# Interface edits to an antibody Fv against an SCP2 domain-containing protein

A methionine on a target helix marks the centre of this site, with side chains from both antibody chains gathered around it. The target is an SCP2 domain-containing protein from Paracoccaceae, possibly a single domain of it, and the binder is a 229-residue Fv. All structures and outcomes here are computed, and none rests on a binding measurement.

Target sequence: MSAILEHAVARLSQKIAKFDGVIKFSIIDEGEILLDQKGVRIEGGPSQATLTASADVFEKILLSELNAMTAYMSGKLQINGDMSVVMRLARALSA

Starting design: VH: QVQLQQPGAELVKPGASVKLSCKASGYTFTSYWMHWVKQRPGRGLEWIGRIFPKNDETAYNEKFKSKATLQVDKPSSTAYMQLSSLTSEDSAVYYCARTSDDDYYGLAYWGQGTTLTVSS VL: QAVVTQESALTTSPGETVTLTCRSSTGAVTEGQLPNWVQEKPDHLFTGLIGGTTYRLPGVPARFSGSLIGDKAALTITGGQTEDEAIYFCALTSITDQVFGGGTKLTVL

Predicted complex (target, then binder):
């Protein structure tokens, strides 16, 4: 079990407690985190969208050191699935 | 050094299809989005779409979804844009452009453009 | 579909400071729209100038700077040069689209 995943869950939980949708965060070489109406947890499974990046890239985004759209447009963040759900997540995290 | 090479001109007949090329060198081709842009006199620049060569992910301007198809050939580091059902409205200069290296988005590197002429 | 608006033409003189603006029909321009600037010189020579609102791309002279001013993205040329006579395009970006402005023709007299 990755300490990086445990820290990622803690940090993401501080930004968003729950979400009306199912988002999966795939952290390269570490594992998966799920965000839904039940909250944030280390869990795989089906999702409406999956965000894939390195732990470093996700950390920079959460610390507001790297803009998420910049990461996507530069190829450091990959997005698979329902883009409308991702856009709702982006708005929720910007509040 | 980053280079994007495009043929200077293409002459095609109405109703035909054409496949425009953009050969990339000087960087890891699969790691960066490649964008395509149309320029007509008096109409400025129009973004056509982009492709991520690693996984073939694409995004298109809605106006061009039925007109343009973006593809890559990874072994040759070449991006392609196919334009179908050509009309005189497709006569333009077409550019490929690559995003910047750093944490800030911009279209840093541009090809010299291909002048497409659609003529009977 | 957003419309991105720029001044159609501006005139300046060598040594003067000029600011070009970039406005969105959907509201105030934000950093999340990734405002970026491109220069077109004669013979269709395109060069990226500014990325991510403020970042000067490699090789771009220090006289070029980007910012947000009020509701707009801005490109400022401090101490303009005669070789800065060109067409300048801004672009605003979303996950599914990228929209260029109409371009500003800058004349340096």
């Amino acid at each position: 079990m990755s300490a990086i995943l445990e820290h990622a869950v803690a940090r993401l939980s501080q930004k968003i407690a729950k979400f009306d949708g199912v988002i999966k965060f795939s952290i390269i070489d570490e594992g998966e985190i799920l965000l839904d109406q039940k909250g944030v947890r280390i869990e795989g499974g089906p999702s409406q969208a999956t965000l894939t990046a390195s732990a470093d890239v996700f950390e920079k985004i959460l610390l507001s050191e790297l803009n998420a759209m910049t990461a996507y447009m530069s190829g450091k963040l990959q997005i698979n699935g329902d883009m409308s759900v991702v856009m709702r997540l982006a708005r929720a995290l910007s509040a | 050094q980053v280079q994007l090479q495009q043929p200077g001109a293409e002459l095609v007949k109405p109703g035909a299809s054409v496949k425009l090329s953009c050969k990339a060198s000087g960087y890891t081709f699969t790691s960066y989005w490649m964008h395509w842009v149309k320029q007509r006199p008096g109409r400025g620049l129009e973004w056509i779409g982009r492709i991520f060569p690693k996984n073939d992910e694409t995004a298109y301007n809605e106006k061009f979804k039925s007109k343009a198809t973006l593809q890559v050939d990874k072994p040759s580091s070449t991006a392609y844009m196919q334009l179908s059902s050509l009309t005189s409205e497709d006569s333009a200069v077409y550019y490929c452009a690559r995003t910047s290296d750093d944490d800030y988005y911009g279209l840093a590197y541009w090809g010299q453009g291909t002048t497409l002429t659609v003529s009977s | 579909q957003a419309v991105v608006t720029q001044e159609s033409a501006l005139t300046t003189s060598p040594g003067e400071t000029v600011t070009l603006t970039c406005r969105s029909s959907t509201g105030a321009v934000t950093e999340g729209q990734l405002p970026n600037w491109v220069q077109e010189k004669p013979d269709h020579l395109f060069t990226g100038l500014i990325g991510g609102t403020t970042y000067r791309l490699p090789g771009v002279p220090a006289r070029f700077s980007g910012s947000l001013i009020g509701d707009k993205a801005a490109l400022t040329i401090t101490g303009g040069q005669t070789e800065d006579e060109a067409i300048y395009f801004c672009a605003l970006t979303s996950i599914t689209d990228q929209v260029f402005g109409g371009g500003t023709k800058l004349t340096v007299l």

Numbering is sequential along each chain and follows no antibody scheme. Initially, that methionine, target Met73, meets heavy-chain Trp33, Arg50 and Tyr105 and light-chain Leu34 and Thr93. Each step edits the incumbent, the best design so far, and is compared with it.

(1) For heavy-chain R50P/F52K, the model expects binding to fall. In the incumbent, these CDR-H2 residues rest against target Met73 and Gly75, respectively. The variant cannot be placed reliably, so its contacts are unknown. Lost packing or backbone strain from proline could be responsible.

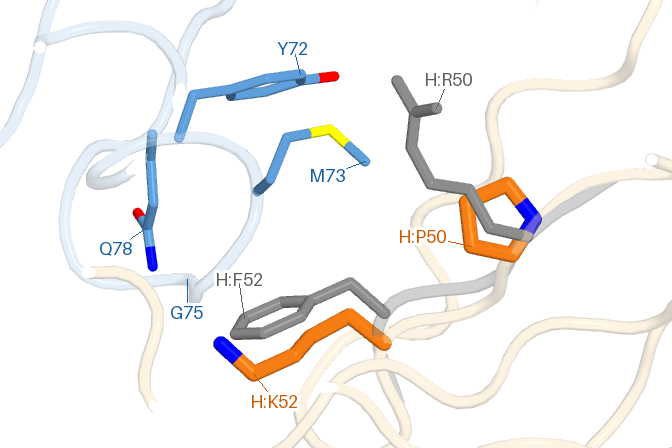
Heavy-chain R50P/F52K is overlaid on the earlier pose near target Tyr72, Met73, Gly75 and Gln78, with old side chains gray, new ones orange and target residues blue. Each close-up shows one of several predicted models, with close polar atoms joined by dashes; only those that persist from model to model count as bonds in the text.

(2) With heavy-chain S31R/D103Y, the modelled complex seems about as tightly bound, and the incumbent stays. In CDR-H1, Arg31 only grazes the target, as serine does. In CDR-H3, Tyr103 keeps the contact with target Leu66 but replaces aspartate's salt bridge to target Lys76 with packing, which may offset the lost charge pair.

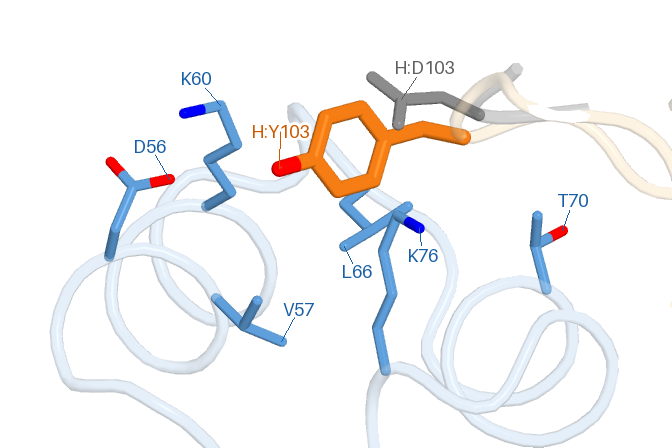
Heavy-chain D103Y is shown with target Lys60, Leu66 and Lys76.

(3) The sequence containing heavy-chain E57Y/light-chain L34N is predicted to bind more loosely. Heavy-chain Glu57 hydrogen-bonds to target Tyr72, while Leu34 in CDR-L1 lies against target Met69, Thr70 and Met73. The new pose is uncertain. Polar asparagine probably suits the methionines poorly, but losing the carboxylate could matter as much.

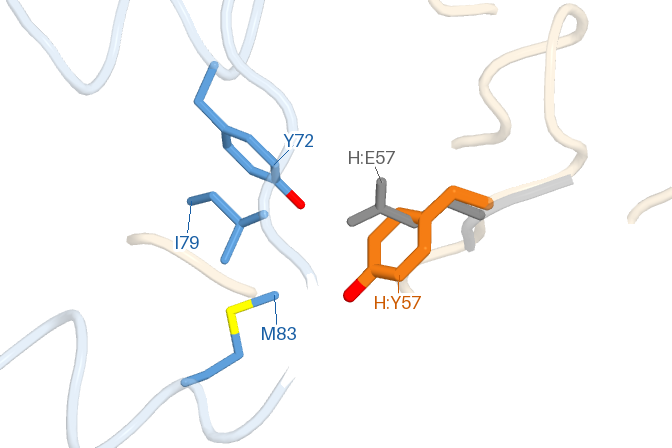
Heavy-chain E57Y is overlaid on the earlier pose beside target Tyr72, Ile79 and Met83.

(4) The light-chain S94T variant's predicted binding parallels the incumbent's, and the edit is not adopted. Ser94 in CDR-L3 only brushes target Met69, so an extra methyl group may have little to act on, although the variant's placement is unresolved.

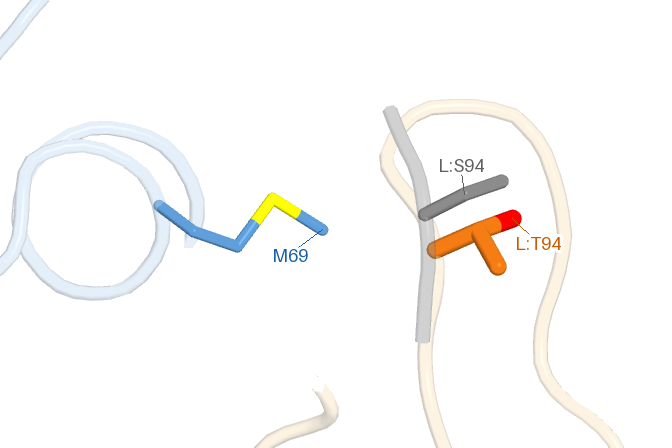
Light-chain S94T is shown beside target Met69.

(5) Heavy-chain D102G is computed to be stabilizing for binding and enters the incumbent. The CDR-H3 aspartate makes only glancing contact with target Lys76, and glycine is similarly marginal against target Ser74 and Lys76. Contacts do not explain the gain. Glycine may let the loop adopt a more favorable backbone shape.

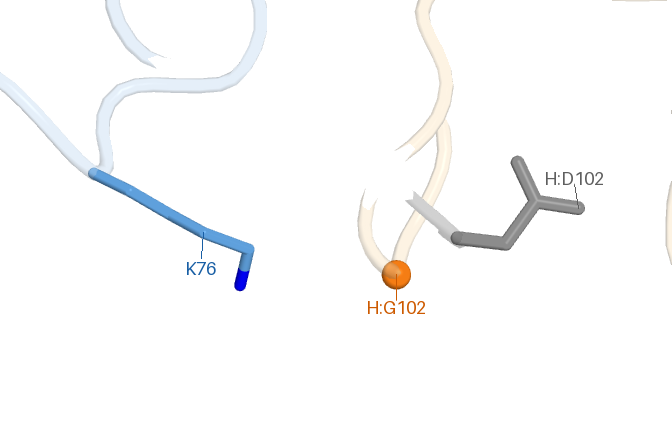
Heavy-chain D102G is shown beside target Lys76.

(6) For light-chain L34F, the model expects weaker binding. Leucine fits against target Met69, Thr70 and Met73, whereas the phenylalanine variant has no dependable pose. Both side chains are hydrophobic, which suggests that the larger, rigid ring is a poor match in shape.

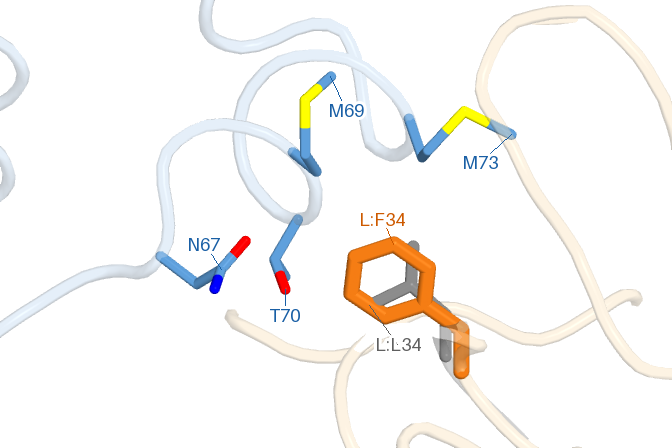
Light-chain L34F is shown with target Asn67, Met69, Thr70 and Met73.

(7) With heavy-chain D103S, the modelled complex seems more loosely bound. In this incumbent, the aspartate forms its salt bridge with target Lys60 and leans on target Leu66. Serine's contacts are uncertain, but it offers neither that charge nor the broad surface of the tyrosine in step 2, a plausible reason for the loss.

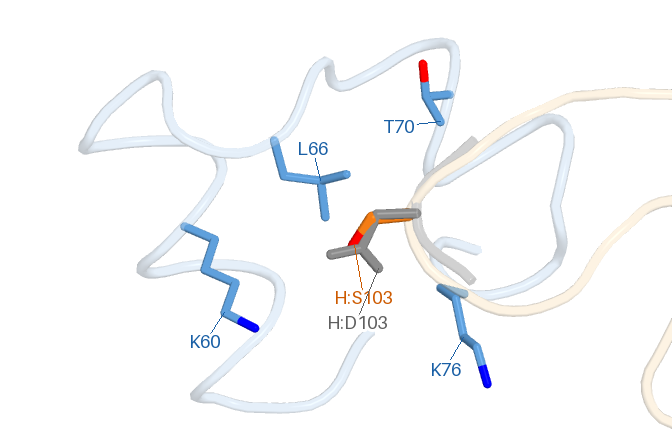
Heavy-chain D103S is shown with target Lys60, Leu66 and Lys76.

(8) The sequence containing light-chain T93A/I95W is predicted to bind more tightly and becomes the incumbent. In CDR-L3, Ala93 gives up threonine's packing against target Met73 and only skims the surface. Light-chain Trp95 retains isoleucine's contacts with target Met69, Tyr72 and Met83 and adds Ala68, Ile79 and Met87. The broad indole probably covers this hydrophobic patch more fully, and alanine may make room, but neither edit is tested alone.

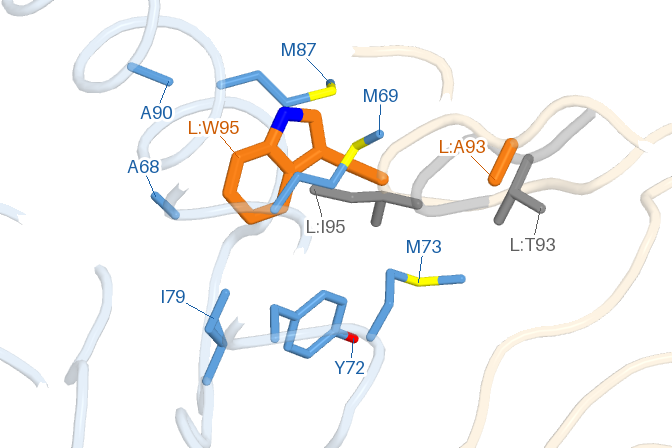
Light-chain T93A/I95W is shown with target Ala68, Met69, Tyr72, Met73, Ile79 and Met87.

(9) The heavy-chain E57D/light-chain S94T variant outperforms the incumbent in predicted binding, and both edits carry forward. The shorter acid keeps the hydrogen bond to target Tyr72 without glutamate's packing on that residue, and threonine remains peripheral. Nearby, light-chain Trp95 exchanges target Met83 for Val86. Step 4 hints that the aspartate matters more, but that comparison uses an earlier background.

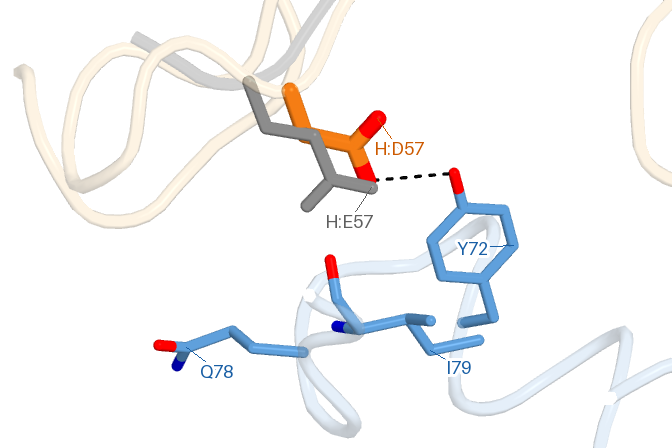
Heavy-chain E57D is shown with target Tyr72, Gln78 and Ile79.

(10) The computed verdict on heavy-chain R50V is strongly destabilizing for binding. Arginine lies against target Met73, and the valine variant cannot be positioned with confidence. The long arginine side chain likely supplies a packing surface that a short one cannot, which also fits the loss with proline in step 1.

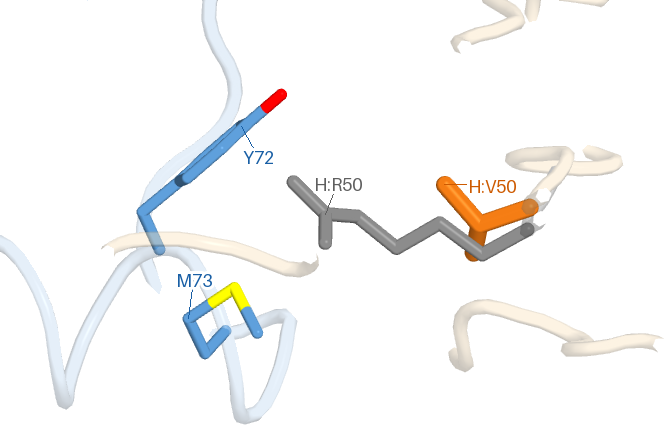
Heavy-chain R50V is overlaid on the earlier pose beside target Tyr72 and Met73.

(11) For heavy-chain D57S/G102M, the model expects binding to fall sharply. Serine loses the hydrogen bond to target Tyr72, while methionine gains backbone hydrogen bonds with target Ser74 and Lys76 and packs against the latter. Heavy-chain Asn55 gains a hydrogen bond to target Gln78, but heavy-chain Asp103 loses its salt bridge, and light-chain Trp95 returns from target Val86 to Met83. The new bonds apparently fail to compensate, and either edit could be responsible.

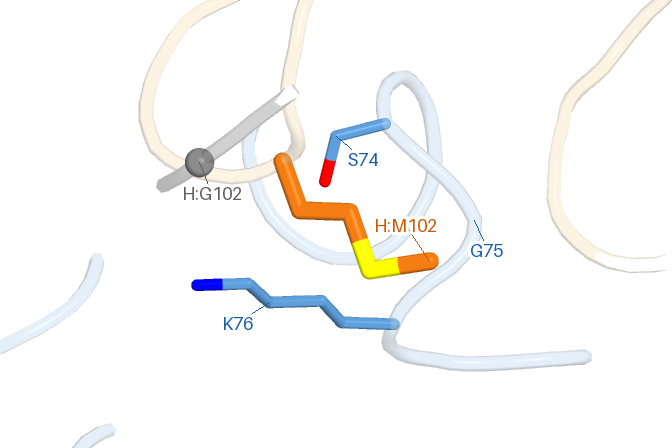
Heavy-chain G102M is shown with target Ser74, Gly75 and Lys76.

(12) With heavy-chain G102T, the modelled complex seems less tightly bound. Threonine and glycine both make only faint contact with target Ser74 and Lys76, so the contacts offer no explanation. A preference for glycine's backbone freedom would fit the aspartate, methionine and threonine results alike.

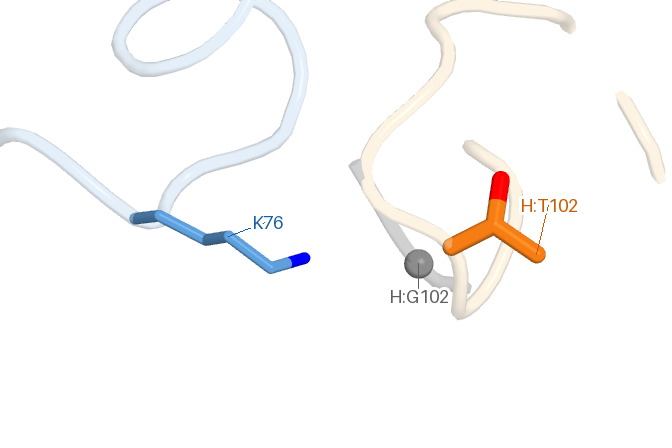
Heavy-chain G102T is shown beside target Lys76.

(13) The sequence containing heavy-chain Y105K is predicted to bind far more loosely. The CDR-H3 tyrosine presses against target Met73, whereas lysine finds no lasting contact. The salt bridge to target Lys60 disappears, as does packing on target Gln78 and Val86, although light-chain Trp95 and Thr96 pick up target Met83. Replacing a ring with a flexible, charged chain beside the central methionine seems to unsettle the wider interface.

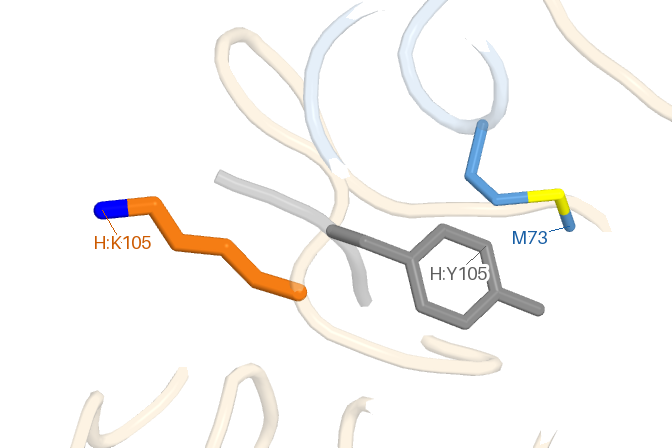
Heavy-chain Y105K is shown beside target Met73.

(14) The heavy-chain Y105V variant underperforms the incumbent in predicted binding. Valine still reaches target Met73, which may explain why it costs less than lysine. However, heavy-chain Asp103 loses target Lys60 and Leu66, and light-chain Trp95 loses target Val86, while new contacts form with target Asn80 and Met83. The larger ring may be needed to seat the Fv.

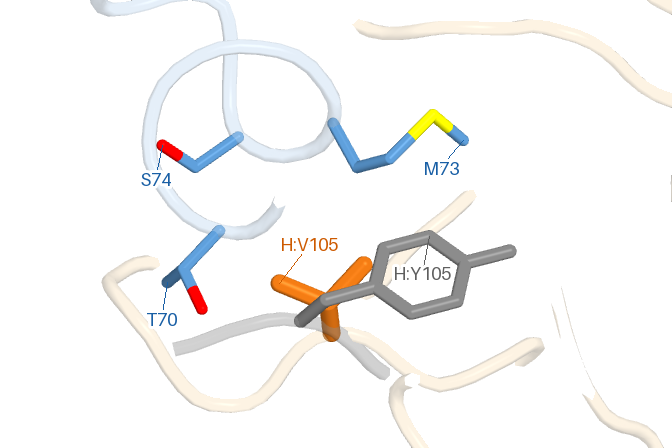
Heavy-chain Y105V is shown with target Thr70, Met73 and Ser74.

(15) Light-chain G32M/T96I is computed to be roughly neutral for binding and is not retained. In CDR-L1, methionine packs against target Asn67, whereas glycine only grazes target Met69. Isoleucine, like threonine, hardly reaches target Met83, though light-chain Trp95 regains that contact. Extra hydrophobic bulk at the rim appears to add little.

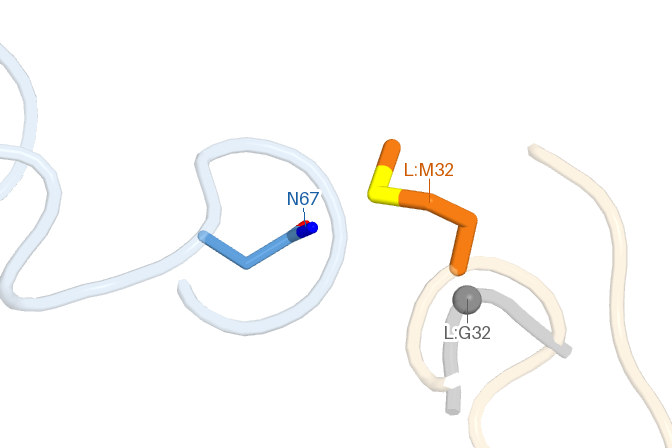
Light-chain G32M is shown beside target Asn67.

(16) For heavy-chain F52L/light-chain A93L, the model expects a large drop in binding. The incumbent's phenylalanine covers target Gly75 and Gln78, and its alanine lightly touches target Met69 and Met73. No trustworthy pose emerges for the variant. Losing a flat ring over glycine, crowding the methionines with leucine, or both could account for the drop.

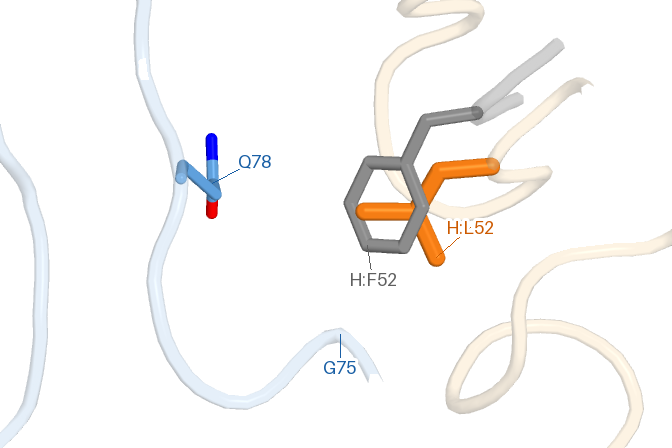
Heavy-chain F52L is shown with target Gly75 and Gln78.

(17) With heavy-chain Y104Q/light-chain W95F, the modelled complex seems much more loosely bound. The CDR-H3 tyrosine brushes target Thr70 and Ser74, and glutamine only Thr70. Phenylalanine keeps most of tryptophan's partners but trades target Val86 for Met83. The smaller ring may fill the patch less well, or the tyrosine may support its own loop; the two effects are not separated.

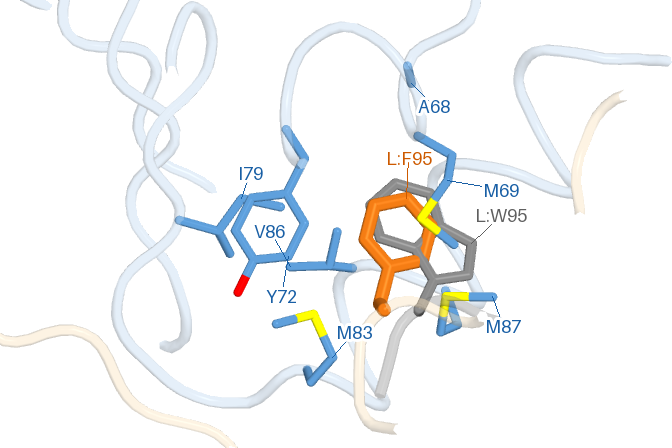
Light-chain W95F is shown with target Met69, Tyr72, Ile79, Met83, Val86 and Met87.

The best design is the incumbent from step 9, carrying heavy-chain E57D/D102G and light-chain T93A/S94T/I95W. Its interface is modelled with confidence, and its predicted binding is far better than that of the starting design.

Final design: VH: QVQLQQPGAELVKPGASVKLSCKASGYTFTSYWMHWVKQRPGRGLEWIGRIFPKNDDTAYNEKFKSKATLQVDKPSSTAYMQLSSLTSEDSAVYYCARTSDGDYYGLAYWGQGTTLTVSS VL: QAVVTQESALTTSPGETVTLTCRSSTGAVTEGQLPNWVQEKPDHLFTGLIGGTTYRLPGVPARFSGSLIGDKAALTITGGQTEDEAIYFCALATWTDQVFGGGTKLTVL

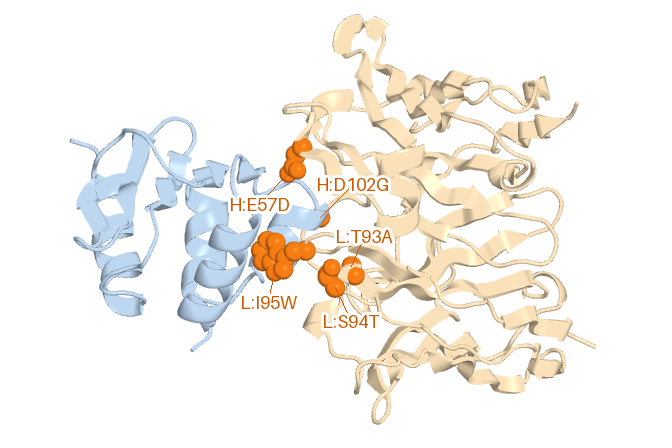
The final complex is shown with the target pale blue, the binder pale orange and side chains that differ from the start as orange spheres.

The predictions favor enclosing target Met73 with a long arginine at heavy-chain 50, an aromatic ring at heavy-chain 105 and leucine at light-chain 34. Heavy-chain Trp33, never edited, also packs there and hydrogen-bonds to the backbone of target Tyr72. On evidence from paired edits, they favor tryptophan at light-chain 95 across the patch around target Met69, Ile79, Val86 and Met87, a small residue at light-chain 93, a ring at heavy-chain 52 and a short acid at heavy-chain 57 facing target Tyr72. In CDR-H3, they favor Gly102 followed by Asp103 paired with a target lysine, although tyrosine at 103 is tolerated in an early paired edit. They disfavor shortening heavy-chain 50 or 105, placing lysine at heavy-chain 105, enlarging light-chain 34 to a ring, and reducing heavy-chain 103 to serine.